# A minibinder against a Verrucomicrobiae response regulator

How does a small helical protein grip a surface that is partly oily and partly acidic? The target, a two-component system response regulator from unclassified Verrucomicrobiae, presents hydrophobic side chains and a loop with exposed backbone, flanked by carboxylates. Covering nonpolar surface is generally favorable, but taking water from polar groups has a cost unless they find new partners.

Target sequence: MTRECILMMADDDADDREFVREAFDASGFLGEFRYVEDGGALVDYLLEAKRNPRDPASPMPDLILLDLNMPRVDGYEALKRIKSDVGLRRIPIVVLSTSESESDIEKTYDEGVNSFITKPAGFNELVEMAGRLKKYWLELVKLPNGPAR

Starting minibinder, 77 residues: MKKKEEQKKELKKLSERAMNYIVRMYSKKEITEEQAEKALDEDLDYMERKFPAVGDKYMKEFRKEMKKALKEALKKQ

Here is the predicted structure of the unmutated complex.
């Protein structure tokens, strides 16, 4: 029995979320795409999902895409909250950012992210990025939520 | 002919998506004008390989139109 993969995006910009969703669709992603608009909403969603693991309105995501182009202090605070929680820190988090700043990369890894990716400037490269993320995180690796409902 | 017209339609559709994405990245100050121009060139190179039935002459003129459209769109940002 196969369940749909659940991919969460935290990004305050509806157009950015739509482009990323289009890129995943073009890459062949067949799972569920969910979004929140800021770091606080991300934490609130995850805590609700943890409290109500069988509620179909708040399924626990298999992967989180965190866009640091939203307020960065809010994103770092959400990372710290999530990675400090025993029930939540297991969820893989991939940061998408236009910054190639070494200090930004170091800071996000210090907070426990699983990957930091520079957001591509072109749409076809965005589709390629989505395909690589899908193949690695959602198809190749084993995730701790796999057998759970 | 039928394949050619189908590829022209898909070329236009994919190019509009690519343009909208690039302009958005520029408007948010996430890329420079030079980076936007390079990204469009690379997207069009990919499309030229993906849609060979449109023909070299059509693709050359299409590329000119897309580059002009990008410059105009960036000025409005």

All structures and binding outcomes here come from computation, not from measurement.

The site centers on target Phe19, Phe123 and Leu126 and the loop from Lys119 to Gly122. Target Asp13, Asp15 and Asp16 form one acidic flank, and Glu125 and Glu128 another. The binder meets this surface with helix 1, helix 2 and their connecting loop. Each step mutates the current lead, initially the starting binder. Mutations come in pairs, so explanations that single one out are inferences.

## The two helices and the central patch

Step 1 changes Asn20 to Leu and Ala39 to Met. In simulations of the complex, the variant is predicted to bind less favorably than the current lead. Binder Asn20, in helix 1, normally rests against target Phe19, and Ala39, in helix 2, against target Ala121. The variant cannot be placed reliably, so crowding by the longer methionine is only a possibility.

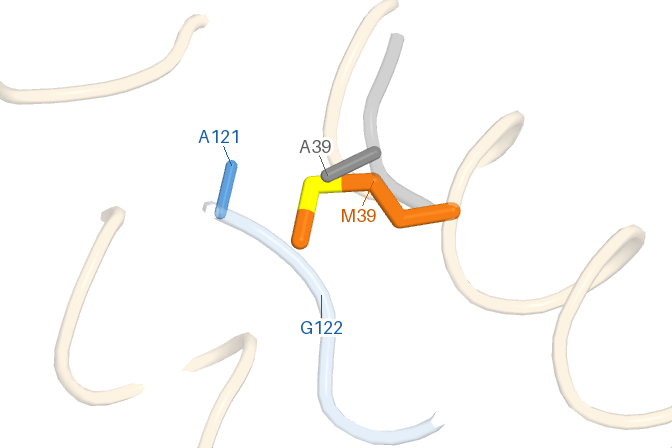
Ala39 to Met is shown with the old side chain in gray, the new one in orange, and target Ala121 and Gly122 in blue. Here and below, any dashes link polar atoms that lie close in one sampled model; the text follows the consensus of the predictions, so the two can differ.

Step 2 introduces Lys3 to Ser and Ser15 to Ala, which together have essentially no predicted effect on binding. Neither helix 1 position keeps a lasting contact with the target, before or after. Binder Lys28 now sits near the like-charged target Lys119, at no evident net cost. The current lead stays.

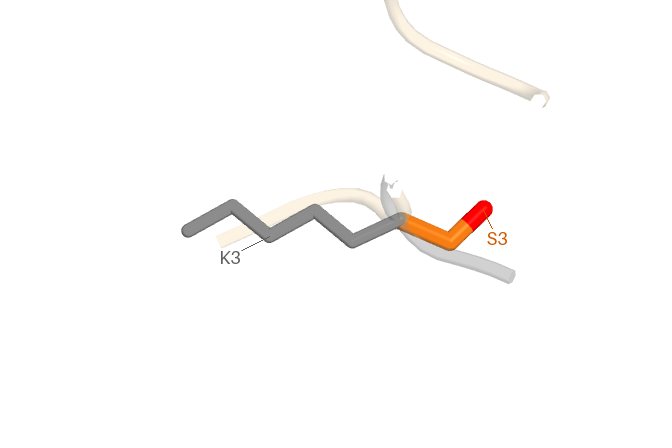
Lys3 to Ser is shown with the old binder laid onto the new pose and no target residue close enough to draw.

Step 3 examines Met25 to Leu with Asp43 to Val, and the computed result is a loss in binding. Binder Met25, in helix 1, only grazes the target, whereas Asp43, in helix 2, hydrogen bonds to the backbone of target Phe123 and Asn124. A valine side chain cannot make those bonds, a plausible cause, although the variant's own placement is uncertain.

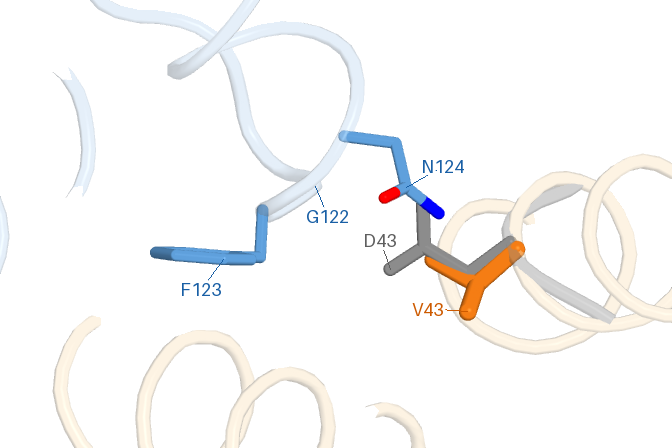
Asp43 to Val is shown beside target Gly122, Phe123 and Asn124, with the variant laid onto the earlier pose.

In step 4, with Tyr21 to Ser and Ala39 to Ser, predicted engagement of the target wanes sharply. Binder Tyr21, in helix 1, nestles among target Phe19, Ala121, Gly122, Phe123 and Leu126 and hydrogen bonds to the backbone of Pro120. No dependable arrangement emerges for the variant, and serine is probably too small to fill the ring's place.

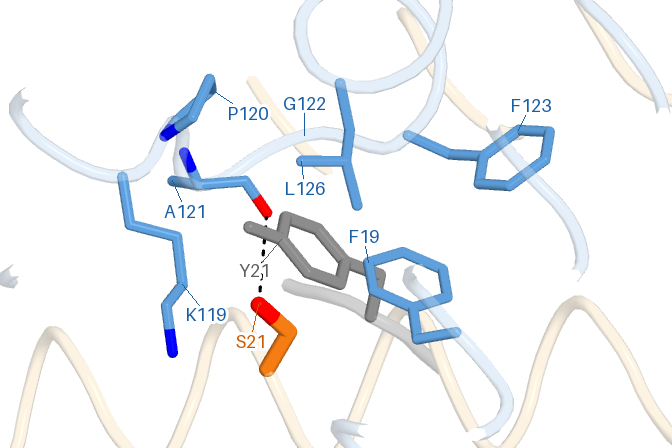
Tyr21 to Ser is shown among target Phe19, Phe123, Leu126 and the loop from Lys119 to Gly122.

## The aspartate cluster and the connecting loop

Step 5 changes Arg24 to Ala and Glu30 to Leu, and the variant is predicted to bind less favorably than the current lead. Alanine gives up the salt bridges from helix 1 to target Asp13, Asp15 and Asp16. In the binder's loop, Leu30 still touches target Thr98 but lacks glutamate's hydrogen bond to Asn69, and binder Ile31 leaves target Ala121. Lost charge pairing is a likely cost.

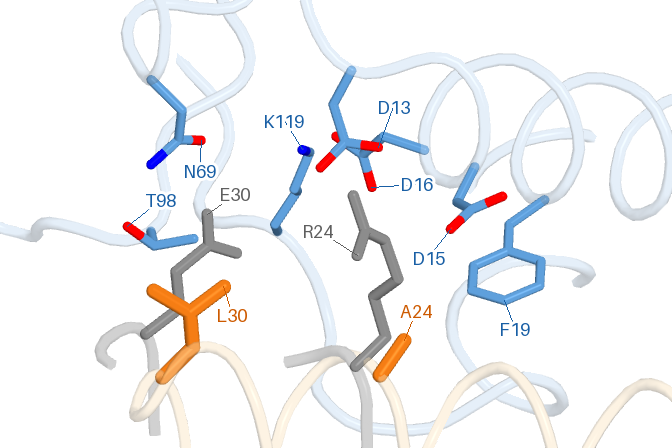
Arg24 to Ala and Glu30 to Leu are shown with target residues including Asp13, Asp15, Asp16, Asn69 and Thr98.

Introduced in step 6, Arg17 to Lys and Glu30 to Tyr improve predicted binding. In helix 1, Arg17 only brushes target Phe19 and Glu22, while Lys17 lies against target Phe123. Binder Tyr30 replaces the hydrogen bond to target Asn69 with packing against it and keeps Thr98. Either change may help by covering more surface. Both are carried forward in the current lead.

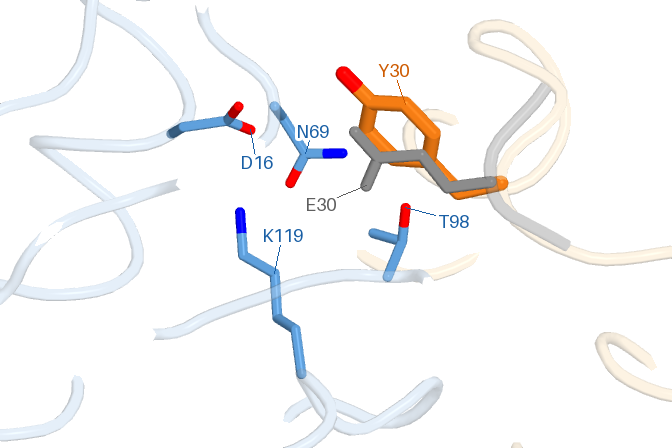
Glu30 to Tyr is shown with target Asp16, Asn69, Thr98 and Lys119.

## The aromatic pocket and neighboring backbone

Step 7 tests Tyr21 to Trp with Phe51 to Tyr, and the result is a predicted loss relative to the current lead. Trp21 keeps the bond to target Pro120 but trades Ala121 and Phe123 for Asp16 and Lys119. Binder Lys17 swaps target Phe123 for a salt bridge to Glu22, binder Tyr30 leaves target Asn69, and binder Asp43 gains packing against target Phe123. Loop position 51 stays clear of the target, so the larger ring's fit is the likelier problem.

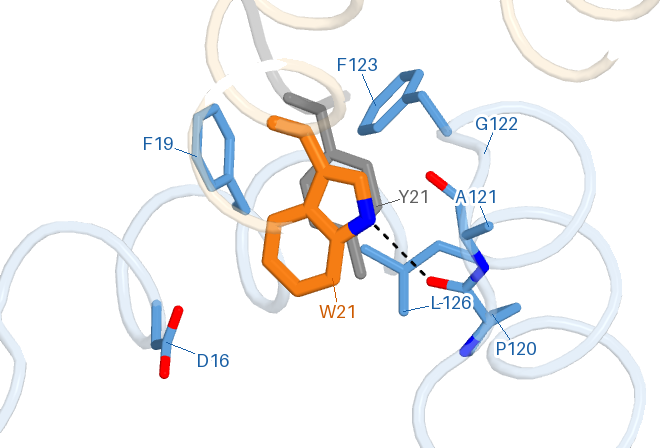
Tyr21 to Trp is shown with target residues including Asp16, Phe19, Pro120, Phe123 and Leu126.

With Tyr21 to Leu and Ile31 to Lys in step 8, modelled engagement falls steeply. Leucine is hydrophobic but lacks tyrosine's flat ring and the hydroxyl that reaches target Pro120. Lysine brings a charge to where binder Ile31 covers target Ala121. Either could hurt, and the modelled complex is too uncertain to distinguish them.

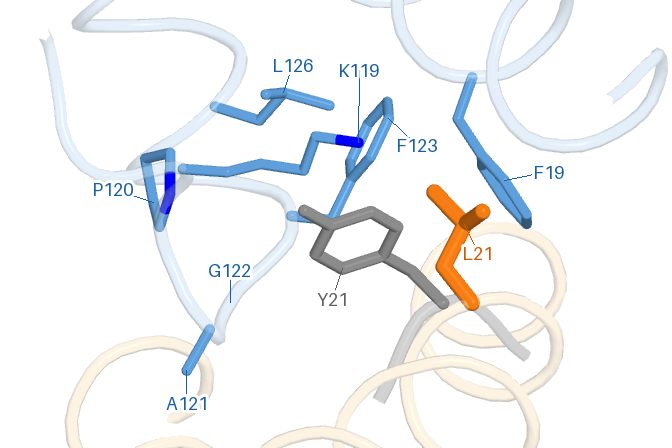
Tyr21 to Leu is shown near target Phe19, Pro120, Phe123 and Leu126, with the variant laid onto the earlier pose.

Step 9 changes Glu42 to Asp and Asp43 to Ala in helix 2. From simulations, the variant is expected to bind far less favorably. Asp42 remains near the like-charged target Glu125, while Ala43 loses the hydrogen bonds to target Phe123 and Asn124. The binder shifts: its Leu14 and Lys17 leave target Phe123 for Glu22 and Asp15, respectively, and its Tyr21 loses target Gly122. This suggests that Asp43 holds the binder in register.

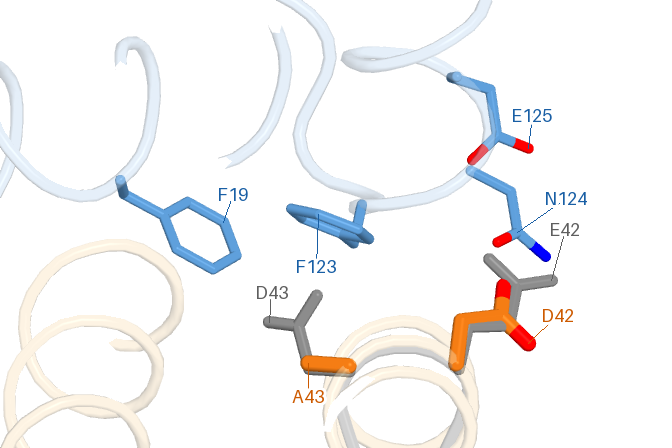
Asp43 to Ala and Glu42 to Asp are shown with target Phe19, Phe123, Asn124 and Glu125, the old binder laid onto the new pose.

Step 10 brings in Leu14 to Tyr and Met25 to Asn, which improve computed binding. Tyr14, in helix 1, takes over leucine's contact with target Phe123. Where Met25 leans on target Lys119, Asn25 hydrogen bonds to the backbone of target Ala121. Aromatic packing, the new bond or both may outweigh binder Tyr30's lost contact with target Asn69. This variant becomes the current lead.

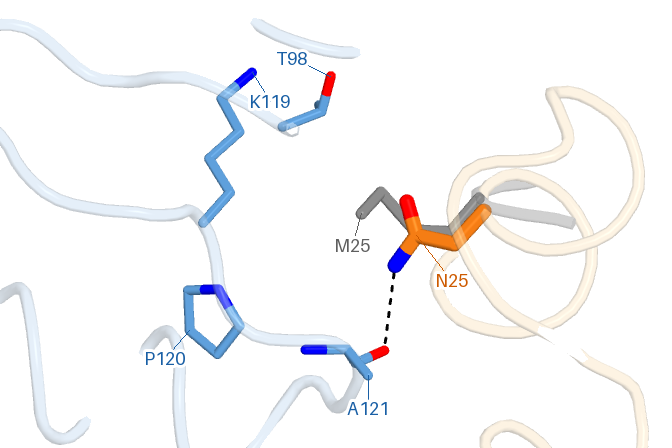
Met25 to Asn is shown with target Thr98, Lys119, Pro120 and Ala121.

## The acidic flanks

Step 11 examines Ala18 to Leu with Glu42 to Arg, and the result is a loss in predicted binding. In helix 1, Ala18 hardly reaches target Phe123, whereas Leu18 presses against it and Asn124. Arg42 turns the repulsion with target Glu125 into a salt bridge. Binder Asn20 does lose target Phe19, but these mostly attractive changes do not explain the result.

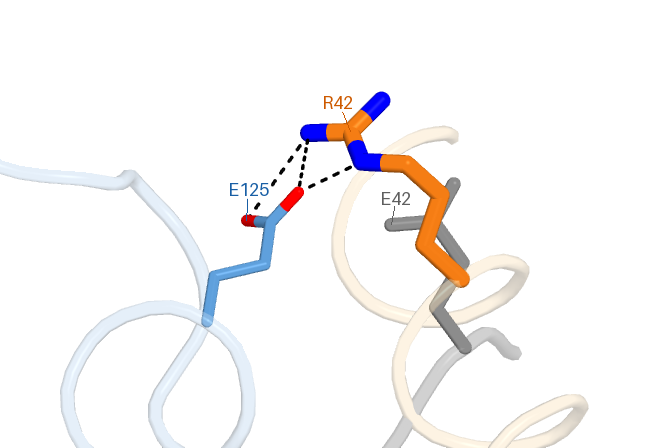
Glu42 to Arg is shown beside target Glu125.

In step 12, with Arg24 to Leu and Ala39 to Met, computed engagement weakens greatly. Leu24 preserves the packing against target Asp15 and Phe19 but forfeits the salt bridges to Asp13 and Asp16. Met39 still touches target Ala121, yet binder Asp43 loses target Gly122 and its backbone bond to Phe123. Both the missing charge and the added bulk on helix 2 may contribute.

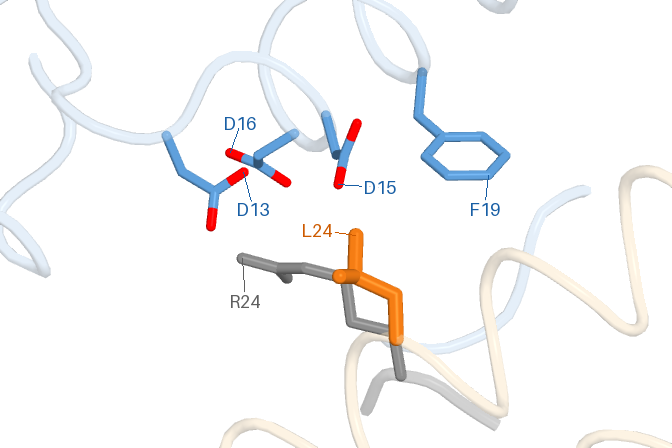
Arg24 to Leu is shown with target Asp13, Asp15, Asp16 and Phe19.

Step 13 changes Ile22 to Phe and Glu42 to Tyr, and the variant is computed to bind much less favorably than the current lead. Ile22, in helix 1, skims the target loop, while Phe22 settles against its Gly122. Tyr42 removes a repulsion, contacts target Asn124 and Glu125, and hydrogen bonds to Glu128. Binder Tyr14 also bonds to target Asn124. Binder Asp43 loses target Gly122, possibly through crowding, but the contacts hardly account for so large a loss.

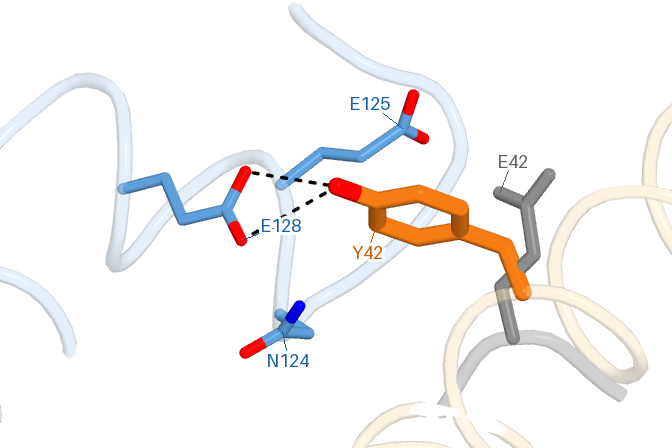
Glu42 to Tyr is shown with target Asn124, Glu125 and Glu128.

## The pocket and its polar rim

Introduced in step 14, Tyr14 to Thr and Asp43 to Lys impair predicted binding. The binder docks differently, with its Thr14 against target Glu22 instead of Phe123. Lys43 touches target Phe19 and Phe123 and forms a salt bridge with Glu22, but aspartate's backbone bonds are gone. The new contacts appear not to replace the old anchoring.

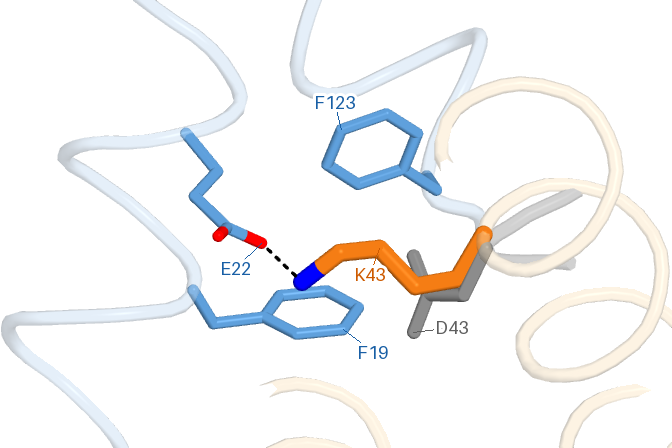
Asp43 to Lys is shown with target Phe19, Glu22 and Phe123, the old binder laid onto the new pose.

Step 15 tests Asn20 to His with Asn25 to Asp, and the computed result is a large loss in binding. The variant finds no trustworthy orientation. Histidine may fit poorly where Asn20 meets target Phe19. Aspartate lacks the amide donor with which Asn25 may bond to target Ala121, and it adds negative charge near an acidic surface.

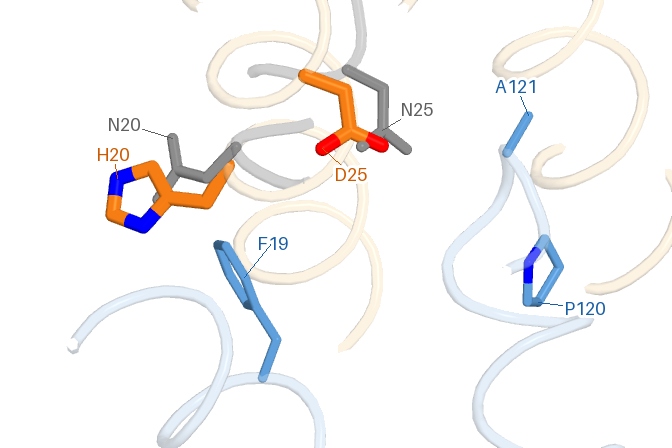
Asn25 to Asp and Asn20 to His are shown with target Phe19, Pro120 and Ala121.

With Arg24 to Lys and Tyr46 to Glu in step 16, predicted engagement intensifies. Lys24 pairs with target Asp13 and Asp15 rather than Asp13 and Asp16, and stays against Phe19. Binder Tyr21 gains packing against target Pro120. In helix 2, Glu46 keeps tyrosine's contact with target Asn124 but approaches the like-charged Glu128. Better seating of helix 1 may offset that repulsion. Both mutations join the current lead.

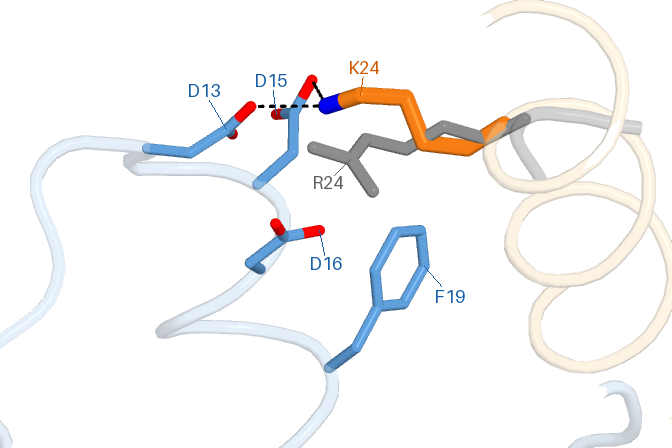
Arg24 to Lys is shown with target Asp13, Asp15, Asp16 and Phe19.

Step 17 changes Tyr21 to Trp and Glu46 to Tyr. In simulations, the variant is predicted to bind far less favorably than the current lead. Trp21 hydrogen bonds to the backbone of target Pro120 and Ala121 but trades packing against them for Lys119. Binder Asp43 loses packing against target Phe123, though binder Lys24 gains contacts with target Asp15 and Asp16. Tyr46 keeps target Asn124 and restores a residue that earlier leads tolerate, so suspicion falls on tryptophan.

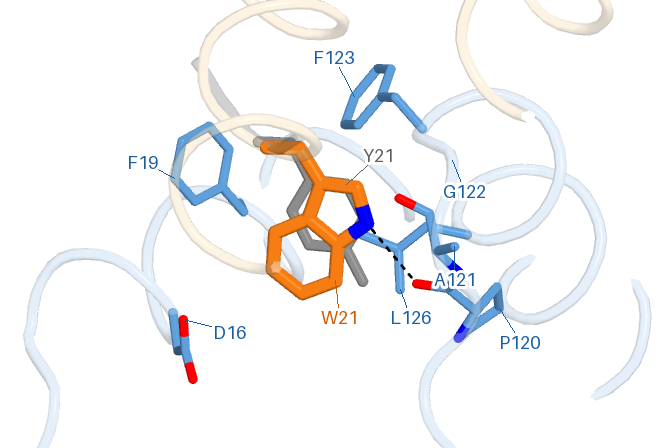
Tyr21 to Trp is shown among target residues including Phe19, Pro120, Ala121, Phe123 and Leu126.

## The whole interface

The best design is the one from step 16, predicted to bind far better than the start. It carries Leu14 to Tyr, Arg17 to Lys, Arg24 to Lys, Met25 to Asn, Glu30 to Tyr and Tyr46 to Glu, and its interface is modelled with confidence.

Final sequence: MKKKEEQKKELKKYSEKAMNYIVKNYSKKYITEEQAEKALDEDLDEMERKFPAVGDKYMKEFRKEMKKALKEALKKQ

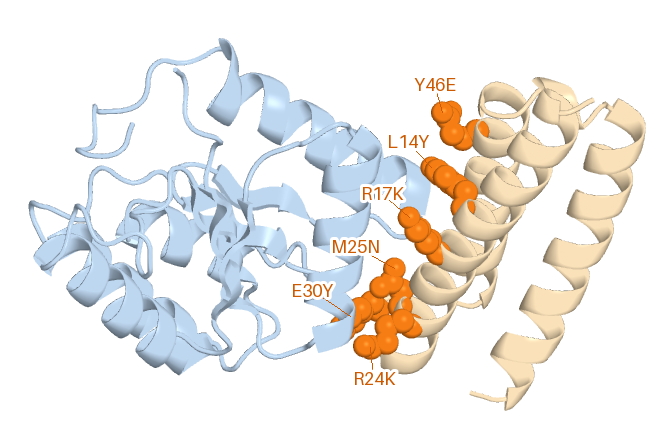
The final complex is shown with the target in pale blue, the binder in pale orange, and side chains that differ from the start as orange spheres.

The predictions favor a binder anchored by Tyr21 and Asp43. Tyrosine fills the pocket formed by target Phe19, Phe123 and Leu126 while bonding to the backbone of Pro120. Aspartate meets the backbone of target Phe123 and Asn124 at the start of a helix, where free amide groups suit a short carboxylate. Every variant that replaces either anchor fares worse.

Around these anchors, the predictions favor a positive side chain at binder position 24, facing the target's aspartates alongside binder Lys28, and a neutral amide at 25 for the backbone of target Ala121. Binder Tyr14 and Lys17 cover target Phe123, and binder Tyr30 covers target Thr98, although their separate contributions are unresolved.

The predictions also favor keeping binder Ile31 and the small Ala39 against target Ala121, and binder Asn20 against target Phe19. They argue against resizing the ring at 21, removing the charge at 24, or adding bulk at 18 or 22 together with a larger residue at 42. On this target, extra salt bridges and hydrogen bonds do not reliably improve predicted binding, especially when the central packing is disturbed.